# Mutating a nanobody against a bleomycin resistance protein

The starting design was a nanobody modelled against strands and loops of the bleomycin resistance protein from Rhodobacterales, which it met with all three CDRs and part of its framework.

Target: MRLGRATPILRMFDEGKAREFYVDWLQFKVQFEHRFGANMPLYLGLVRDDLELHLSEHHGDTTPGTRVRLAVDGIHAFYDDIASRRYAFLRPGAPQKQEWGEWDLTLTDPFGNKLTFYENMQ

Starting design: QVKLEESGGGLVQAGGSLRLSCAASGRTFSTLDMGWFRQTPGKERELVAAIYESDGSTHYADSVKGRFTISRDNAKSTVYLQMNSLKPEDTAVYYCAARDLALIKNYWGPGTQVTVSS

The predicted pose of the binder on its target:
Amino acid sequence: MRLGRATPILRMFDEGKAREFYVDWLQFKVQFEHRFGANMPLYLGLVRDDLELHLSEHHGDTTPGTRVRLAVDGIHAFYDDIASRRYAFLRPGAPQKQEWGEWDLTLTDPFGNKLTFYENMQ
Amino acid sequence: QVKLEESGGGLVQAGGSLRLSCAASGRTFSTLDMGWFRQTPGKERELVAAIYESDGSTHYADSVKGRFTISRDNAKSTVYLQMNSLKPEDTAVYYCAARDLALIKNYWGPGTQVTVSS
């Protein structure tokens, strides 16, 4: 038996802002979207490479302002990629070297969720 | 799987009331968001009301606000729609629905006819 990857569910409050940040800037693809009915809270499945994240407008699905740590192979190339595109509300800082042996980069989405991308140093 | 079965439909005069029931079986009811939809011939199903499992909060279509009330009884695995001040435009087949995030789809009952005469 082997446990696999987690799929975080993060709180979103606005579909347009979510798409601008996750899809247009960070280049996630929408894998699926679902509403229980018209005008009800949206649920989005997002994927990039092996990384899957879900976003929910429903207050019962997740707690807002959560931090997730996301493993990256090639964090400096990832930084170059996102820095090559414009996002209106922030510019990313370069990955920071941590004394415990990792490079990391934290982005805050429009809803206060924190995405800490990290790569362990070898 | 979840099975849903509606009851309580029928013929009623304008201004009257009906109470719809939807019995759920197969899976843990208390983990499902529940709702009522309706459909007239030639139109898509439209949401009427929903009730969330997490905190019991509700949502209503504008056309039924103040007249319809959704509720749930987790002990009986049943969701209800109390329909008051019925109008001829409320005539439709009413469907019970459940949201299942695991399959990213709705479960549906077979529907119950509500007819409101002038």
């Amino acid at each position: 038996m082997r446990l696999g990857r987690a799929t975080p569910i993060l709180r979103m409050f606005d579909e347009g802002k979510a798409r601008e940040f996750y899809v247009d800037w960070l280049q996630f693809k929408v894998q699926f979207e679902h509403r229980f009915g018209a005008n009800m809270p949206l649920y989005l499945g997002l994927v990039r490479d092996d990384l899957e994240l879900h976003l929910s407008e429903h207050h019962g699905d997740t707690t807002p302002g959560t931090r997730v740590r996301l493993a990256v192979d090639g964090i400096h190339a990832f930084y170059d990629d996102i820095a090559s595109r414009r996002y209106a509300f922030l510019r990313p800082g370069a990955p920071q070297k941590q004394e415990w042996g990792e490079w990391d980069l934290t982005l805050t989405d429009p809803f206060g969720n924190k995405l800490t991308f990290y790569e362990n140093m070898q | 799987q979840v099975k849903l079965e509606e009851s309580g439909g029928g013929l009623v005069q304008a201004g009257g009331s009906l109470r719809l029931s939807c019995a759920a079986s197969g899976r843990t009811f208390s983990t499902l968001d529940m709702g009522w939809f309706r459909q007239t011939p030639g139109k898509e199903r439209e949401l009427v009301a929903a009730i969330y499992e997490s905190d019991g909060s509700t949502h209503y279509a504008d056309s039924v606000k103040g007249r319809f009330t959704i509720s749930r009884d987790n002990a009986k695995s049943t969701v209800y729609l109390q329909m008051n001040s019925l109008k001829p435009e409320d005539t439709a087949v009413y469907y019970c629905a459940a949201r299942d995030l695991a399959l990213i789809k709705n479960y549906w009952g077979p529907g119950t006819q509500v007819t409101v005469s002038s």

Numbering is sequential along each chain, without an antibody scheme. Binder D33, F37, A50, A97, R99 and N106 surrounded target F36. CDR2 reached target M40 and H58 to G60, while CDR3 lay against target F32, H34 and Y43.

All structures and outcomes were computed from models of the interface, and none was measured. Each step was compared with the incumbent, the best design up to that point.

## Step 1: D55N

D55N was predicted to impair binding. This CDR2 aspartate had hydrogen-bonded to target H59. Asparagine has a similar shape without the charge, but the variant could not be placed reliably, so the cause remained unclear.

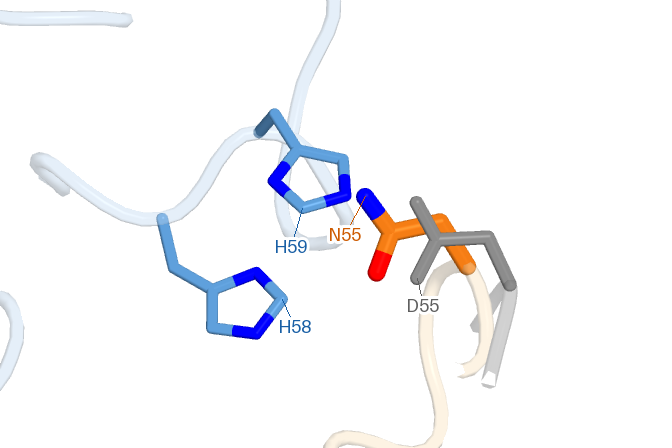
D55N overlaid on the incumbent's pose near target H58 and H59, with the old side chain gray, the new one orange and target residues blue. Here and below, any dashes link polar atoms that lie close in one sampled model; only those that persist from model to model count as bonds in the text.

## Step 2: D33V+A97D+N106D

The predicted effect of D33V+A97D+N106D was negative. All three original residues had rested against target F36, and binder N106 had also hydrogen-bonded to its backbone and to target H34. No dependable pose emerged, though new carboxylates beside a phenyl ring would plausibly be costly to bury.

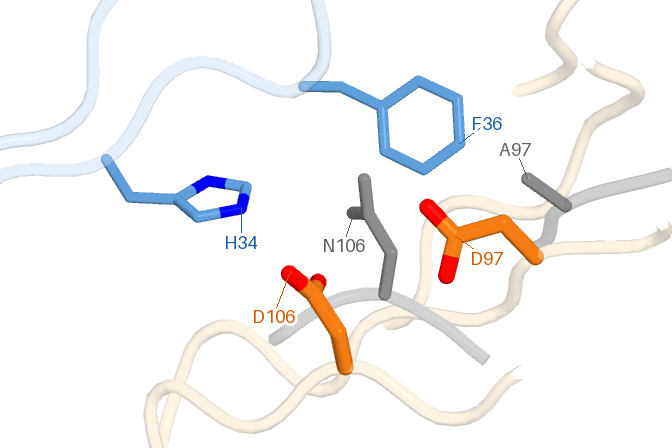
N106D and A97D with target H34 and F36.

## Step 3: M34H+D55T+L101Y

M34H+D55T+L101Y was also predicted to impair binding. Binder M34 had grazed target F36, D55 had bonded to target H59, and L101 had leaned on target Y43. With the variant's placement uncertain, no single mutation could be blamed.

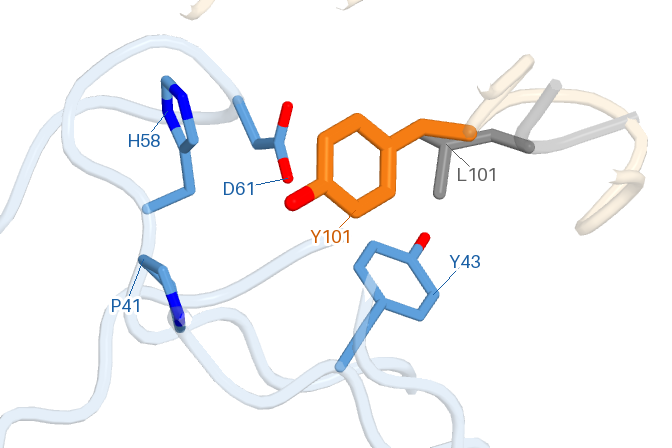
L101Y overlaid on the incumbent's pose, with target P41, Y43, H58 and D61.

## Step 4: H59D

H59D, in the binder's CDR2, was predicted to improve binding and was kept. The histidine had brushed target M40, and the aspartate only brushed target H58, suggesting an indirect benefit. Binder F37 gained contact with target M40, and N106 bonded to the backbone of target R35, although other contacts disappeared, including the bond from binder D55 to target H59.

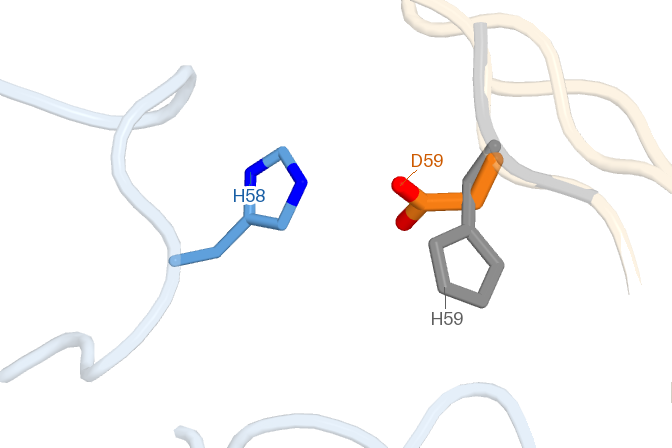
H59D near target H58, with the old binder laid onto the new pose.

## Step 5: D55Y+S57T+I104T

D55Y+S57T+I104T had a strongly negative predicted effect. In CDR2, S57 had hydrogen-bonded to target H59, with D55 close by; in CDR3, I104 had nestled against target F32, H34 and Y43. Either patch might have been disturbed, but the model was too uncertain to show which.

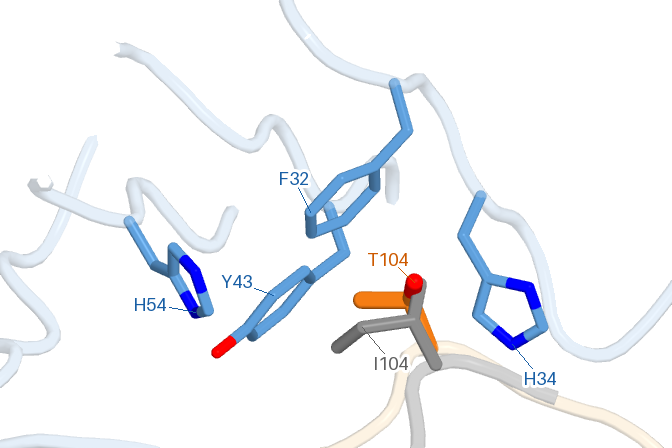
I104T overlaid on the incumbent's pose, with target F32, H34, Y43 and H54.

## Step 6: L101E

L101E was predicted to impair binding severely. The CDR3 leucine had lain against target Y43, and the variant found no convincing pose. A charged group probably suited that aromatic surface poorly, and nearby target D61 may have repelled it.

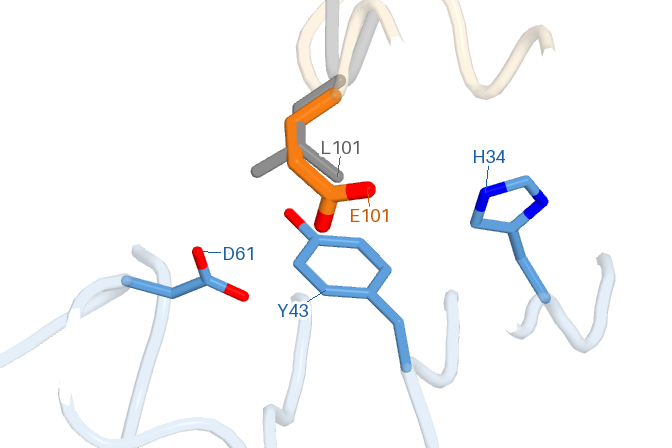
L101E overlaid on the incumbent's pose, with target H34, Y43 and D61.

## Step 7: L32R+D33F+R99E

The predicted effect of L32R+D33F+R99E was positive, and the variant became the incumbent. In CDR1, L32 had lacked a stable partner, whereas R32 lay against target H58 and formed a salt bridge with target D61. Binder D33 had placed a like charge near that aspartate; F33 instead contacted target F36, M40, P41 and H58. In CDR3, E99 gave up the arginine's bridge to target D61, but stayed against target H34 and F36 and hydrogen-bonded to the histidine.

The pose shifted, and the salt bridge effectively moved between loops while an aromatic ring covered a largely nonpolar patch. The contribution of each mutation could not be separated.

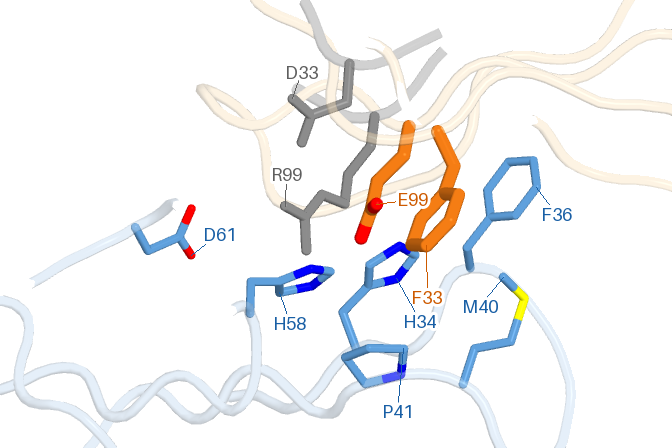
R99E and D33F with target H34, F36, M40, P41, H58 and D61.

## Step 8: Y52D

Y52D was predicted to improve binding and was carried forward. The CDR2 tyrosine had rested on target H59, whereas the aspartate hydrogen-bonded to it. Binder R32 traded its salt bridge for bonds to that histidine's side chain and backbone, and L101 reached target H58. Target H59 thus appeared to favor polar partners.

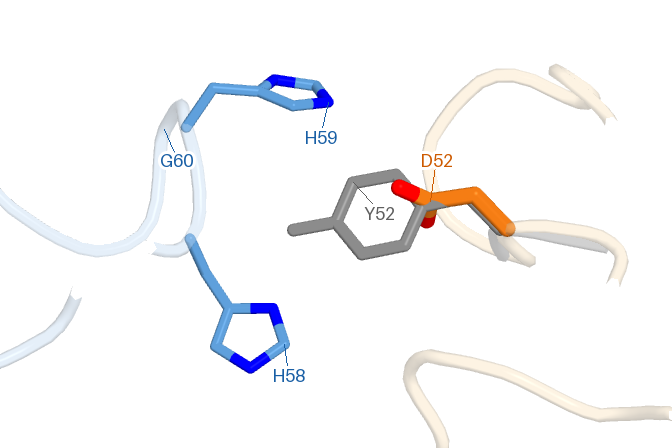
Y52D with target H58, H59 and G60.

## Step 9: I104T

I104T left predicted binding essentially unchanged and was not adopted. Isoleucine had spanned target F32, H34 and Y43, while the smaller threonine retained only F32. New contact between binder L103 and target Y43, and the restored salt bridge from binder R32, may have compensated.

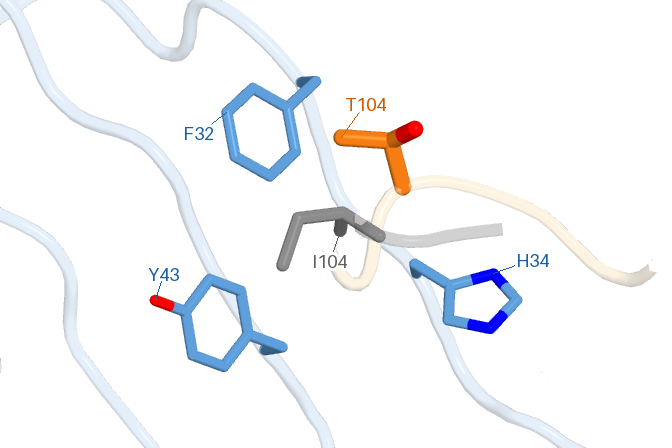
I104T with target F32, H34 and Y43.

## Step 10: I104E

The predicted effect of I104E was neutral, so the incumbent stayed. Glutamate likewise kept only target F32, and binder R32 again switched from target H59 to D61. Tolerance of a charge suggested that position 104 was partly exposed.

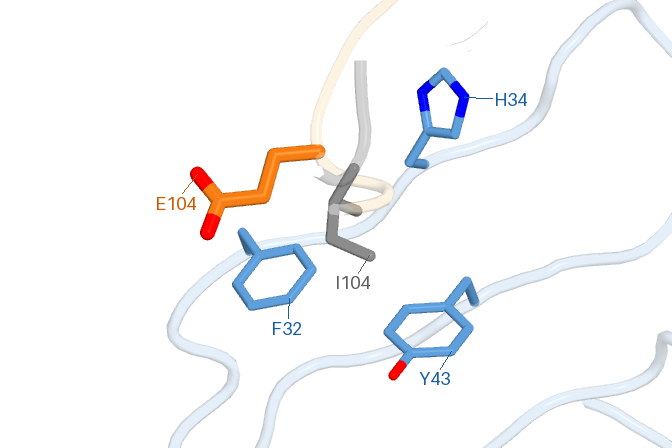
I104E with target F32, H34 and Y43.

## Step 11: G35Q

G35Q was predicted to impair binding greatly. This CDR1 glycine had only skimmed target F36. The variant had no trustworthy pose, but a glutamine side chain may have intruded on the space the ring occupied.

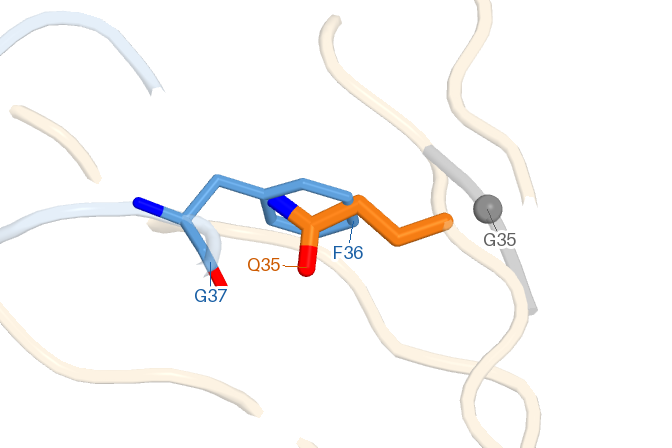
G35Q overlaid on the incumbent's pose, with target F36 and G37.

## Step 12: D55N+A97V

D55N+A97V made little predicted difference and was set aside. Binder N55 preserved the hydrogen bond to target H59, and V97 touched target F36 as alanine had. D55N alone had been unfavorable in step 1; perhaps binder D52 now made a second charge dispensable, although valine could have offset a loss.

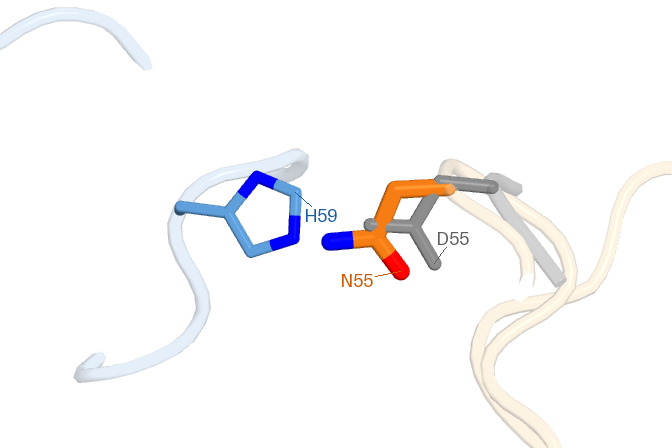
D55N with target H59.

## Step 13: M34L+A98L+E99F

For M34L+A98L+E99F, the predicted effect was strongly negative. Binder positions 34 and 98 remained at the fringe of target F36. Binder F99 still lay against target H34 and F36 but lacked glutamate's hydrogen bond, and N106 lost its bond to the backbone of target F36. These polar losses may explain the result, though the leucines could also have disturbed the loops.

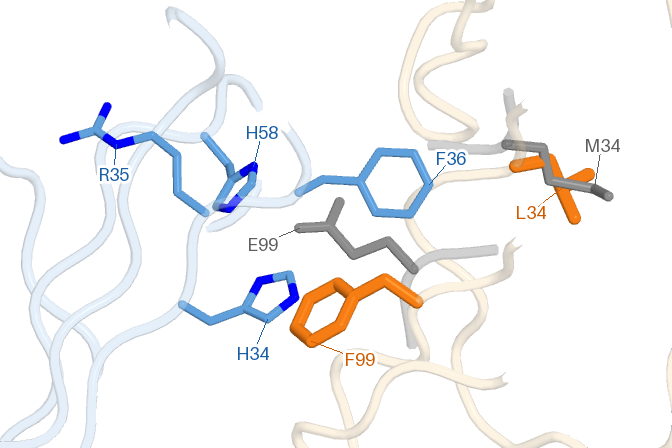
E99F and M34L with target H34, R35, F36 and H58.

## Step 14: F33H+N106K

F33H+N106K was predicted to impair binding. Binder H33 kept target F36 and M40 but lost P41 and H58, whereas binder K106 reproduced the asparagine's contacts with target F36. The smaller, more polar ring was therefore the likelier cause, though it was not tested alone.

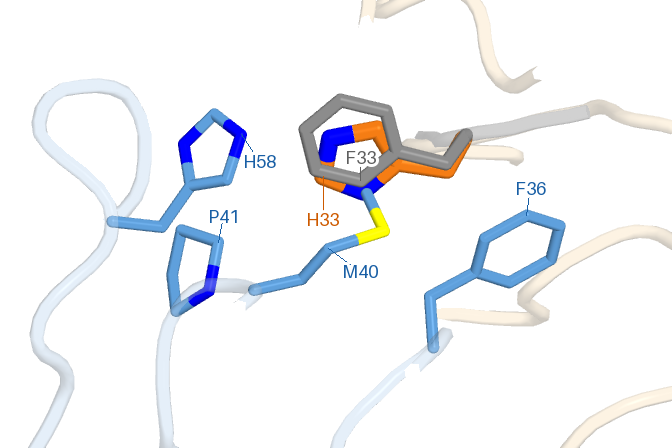
F33H with target F36, M40, P41 and H58.

## Step 15: I104L

I104L had no appreciable predicted effect, and isoleucine was retained. Leucine stayed against target F32 and Y43 and used its backbone to hydrogen-bond to target H34, consistent with a permissive position.

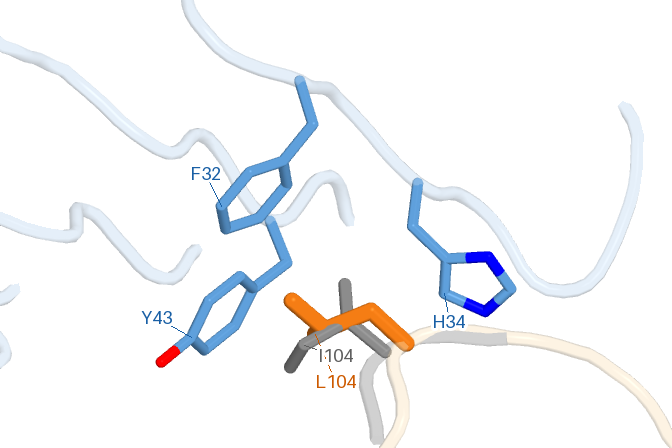
I104L with target F32, H34 and Y43.

## Step 16: A97G+L103E

A97G+L103E was predicted to improve binding, and both CDR3 mutations were kept. Glycine gave up most of alanine's contact with target F36, and neither residue at 103 engaged the target consistently. Binder E99 gained a hydrogen bond to target H58, while R32 lost one to target H59. The mutated residues' own contacts did not explain the gain.

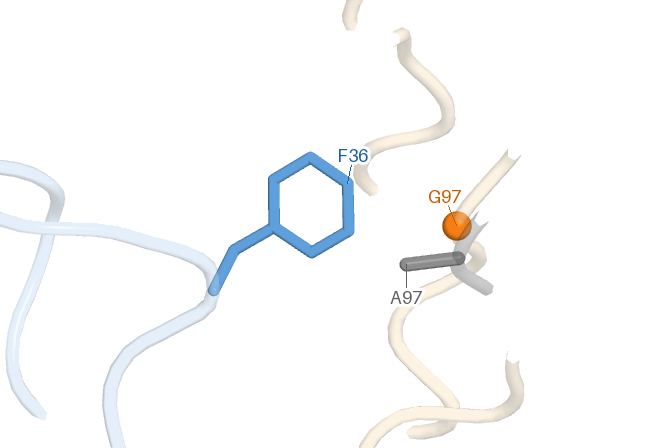
A97G with target F36.

## The resulting design

The best design carried L32R+D33F+Y52D+H59D+A97G+R99E+L103E. It was predicted to bind far better than the start, with moderate confidence in the modelled interface.

Final design: QVKLEESGGGLVQAGGSLRLSCAASGRTFSTRFMGWFRQTPGKERELVAAIDESDGSTDYADSVKGRFTISRDNAKSTVYLQMNSLKPEDTAVYYCGAEDLAEIKNYWGPGTQVTVSS

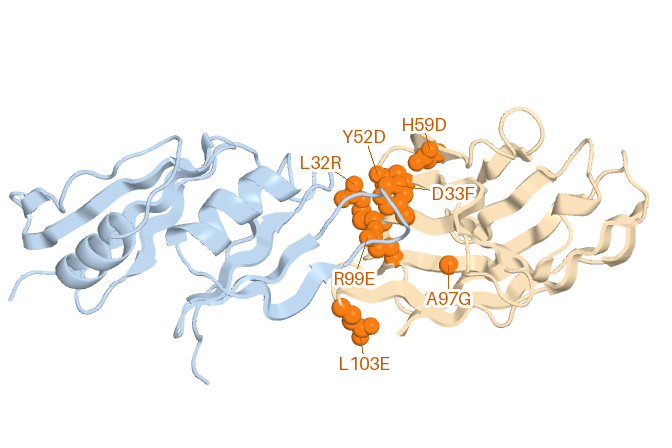
The final complex, with the target pale blue, the binder pale orange and side chains that differ from the start as orange spheres.

## What the predictions favor

The predictions favored a largely nonpolar surround for target F36 and M40, built from binder F33, F37, L47 and A50, with N106 bonding to the target backbone. The target's histidines suited polar partners: binder E99 for H34 and H58, and binder R32, D52 and D55 for H59. Leucine was preferred at binder position 101, whereas 104 accepted varied side chains despite its aromatic neighbors.

The clearest things to avoid in the binder were glutamate at 101 and glutamine in place of G35. Combined mutations argued more tentatively against carboxylates at 97 and 106, histidine at 33 and phenylalanine at 99.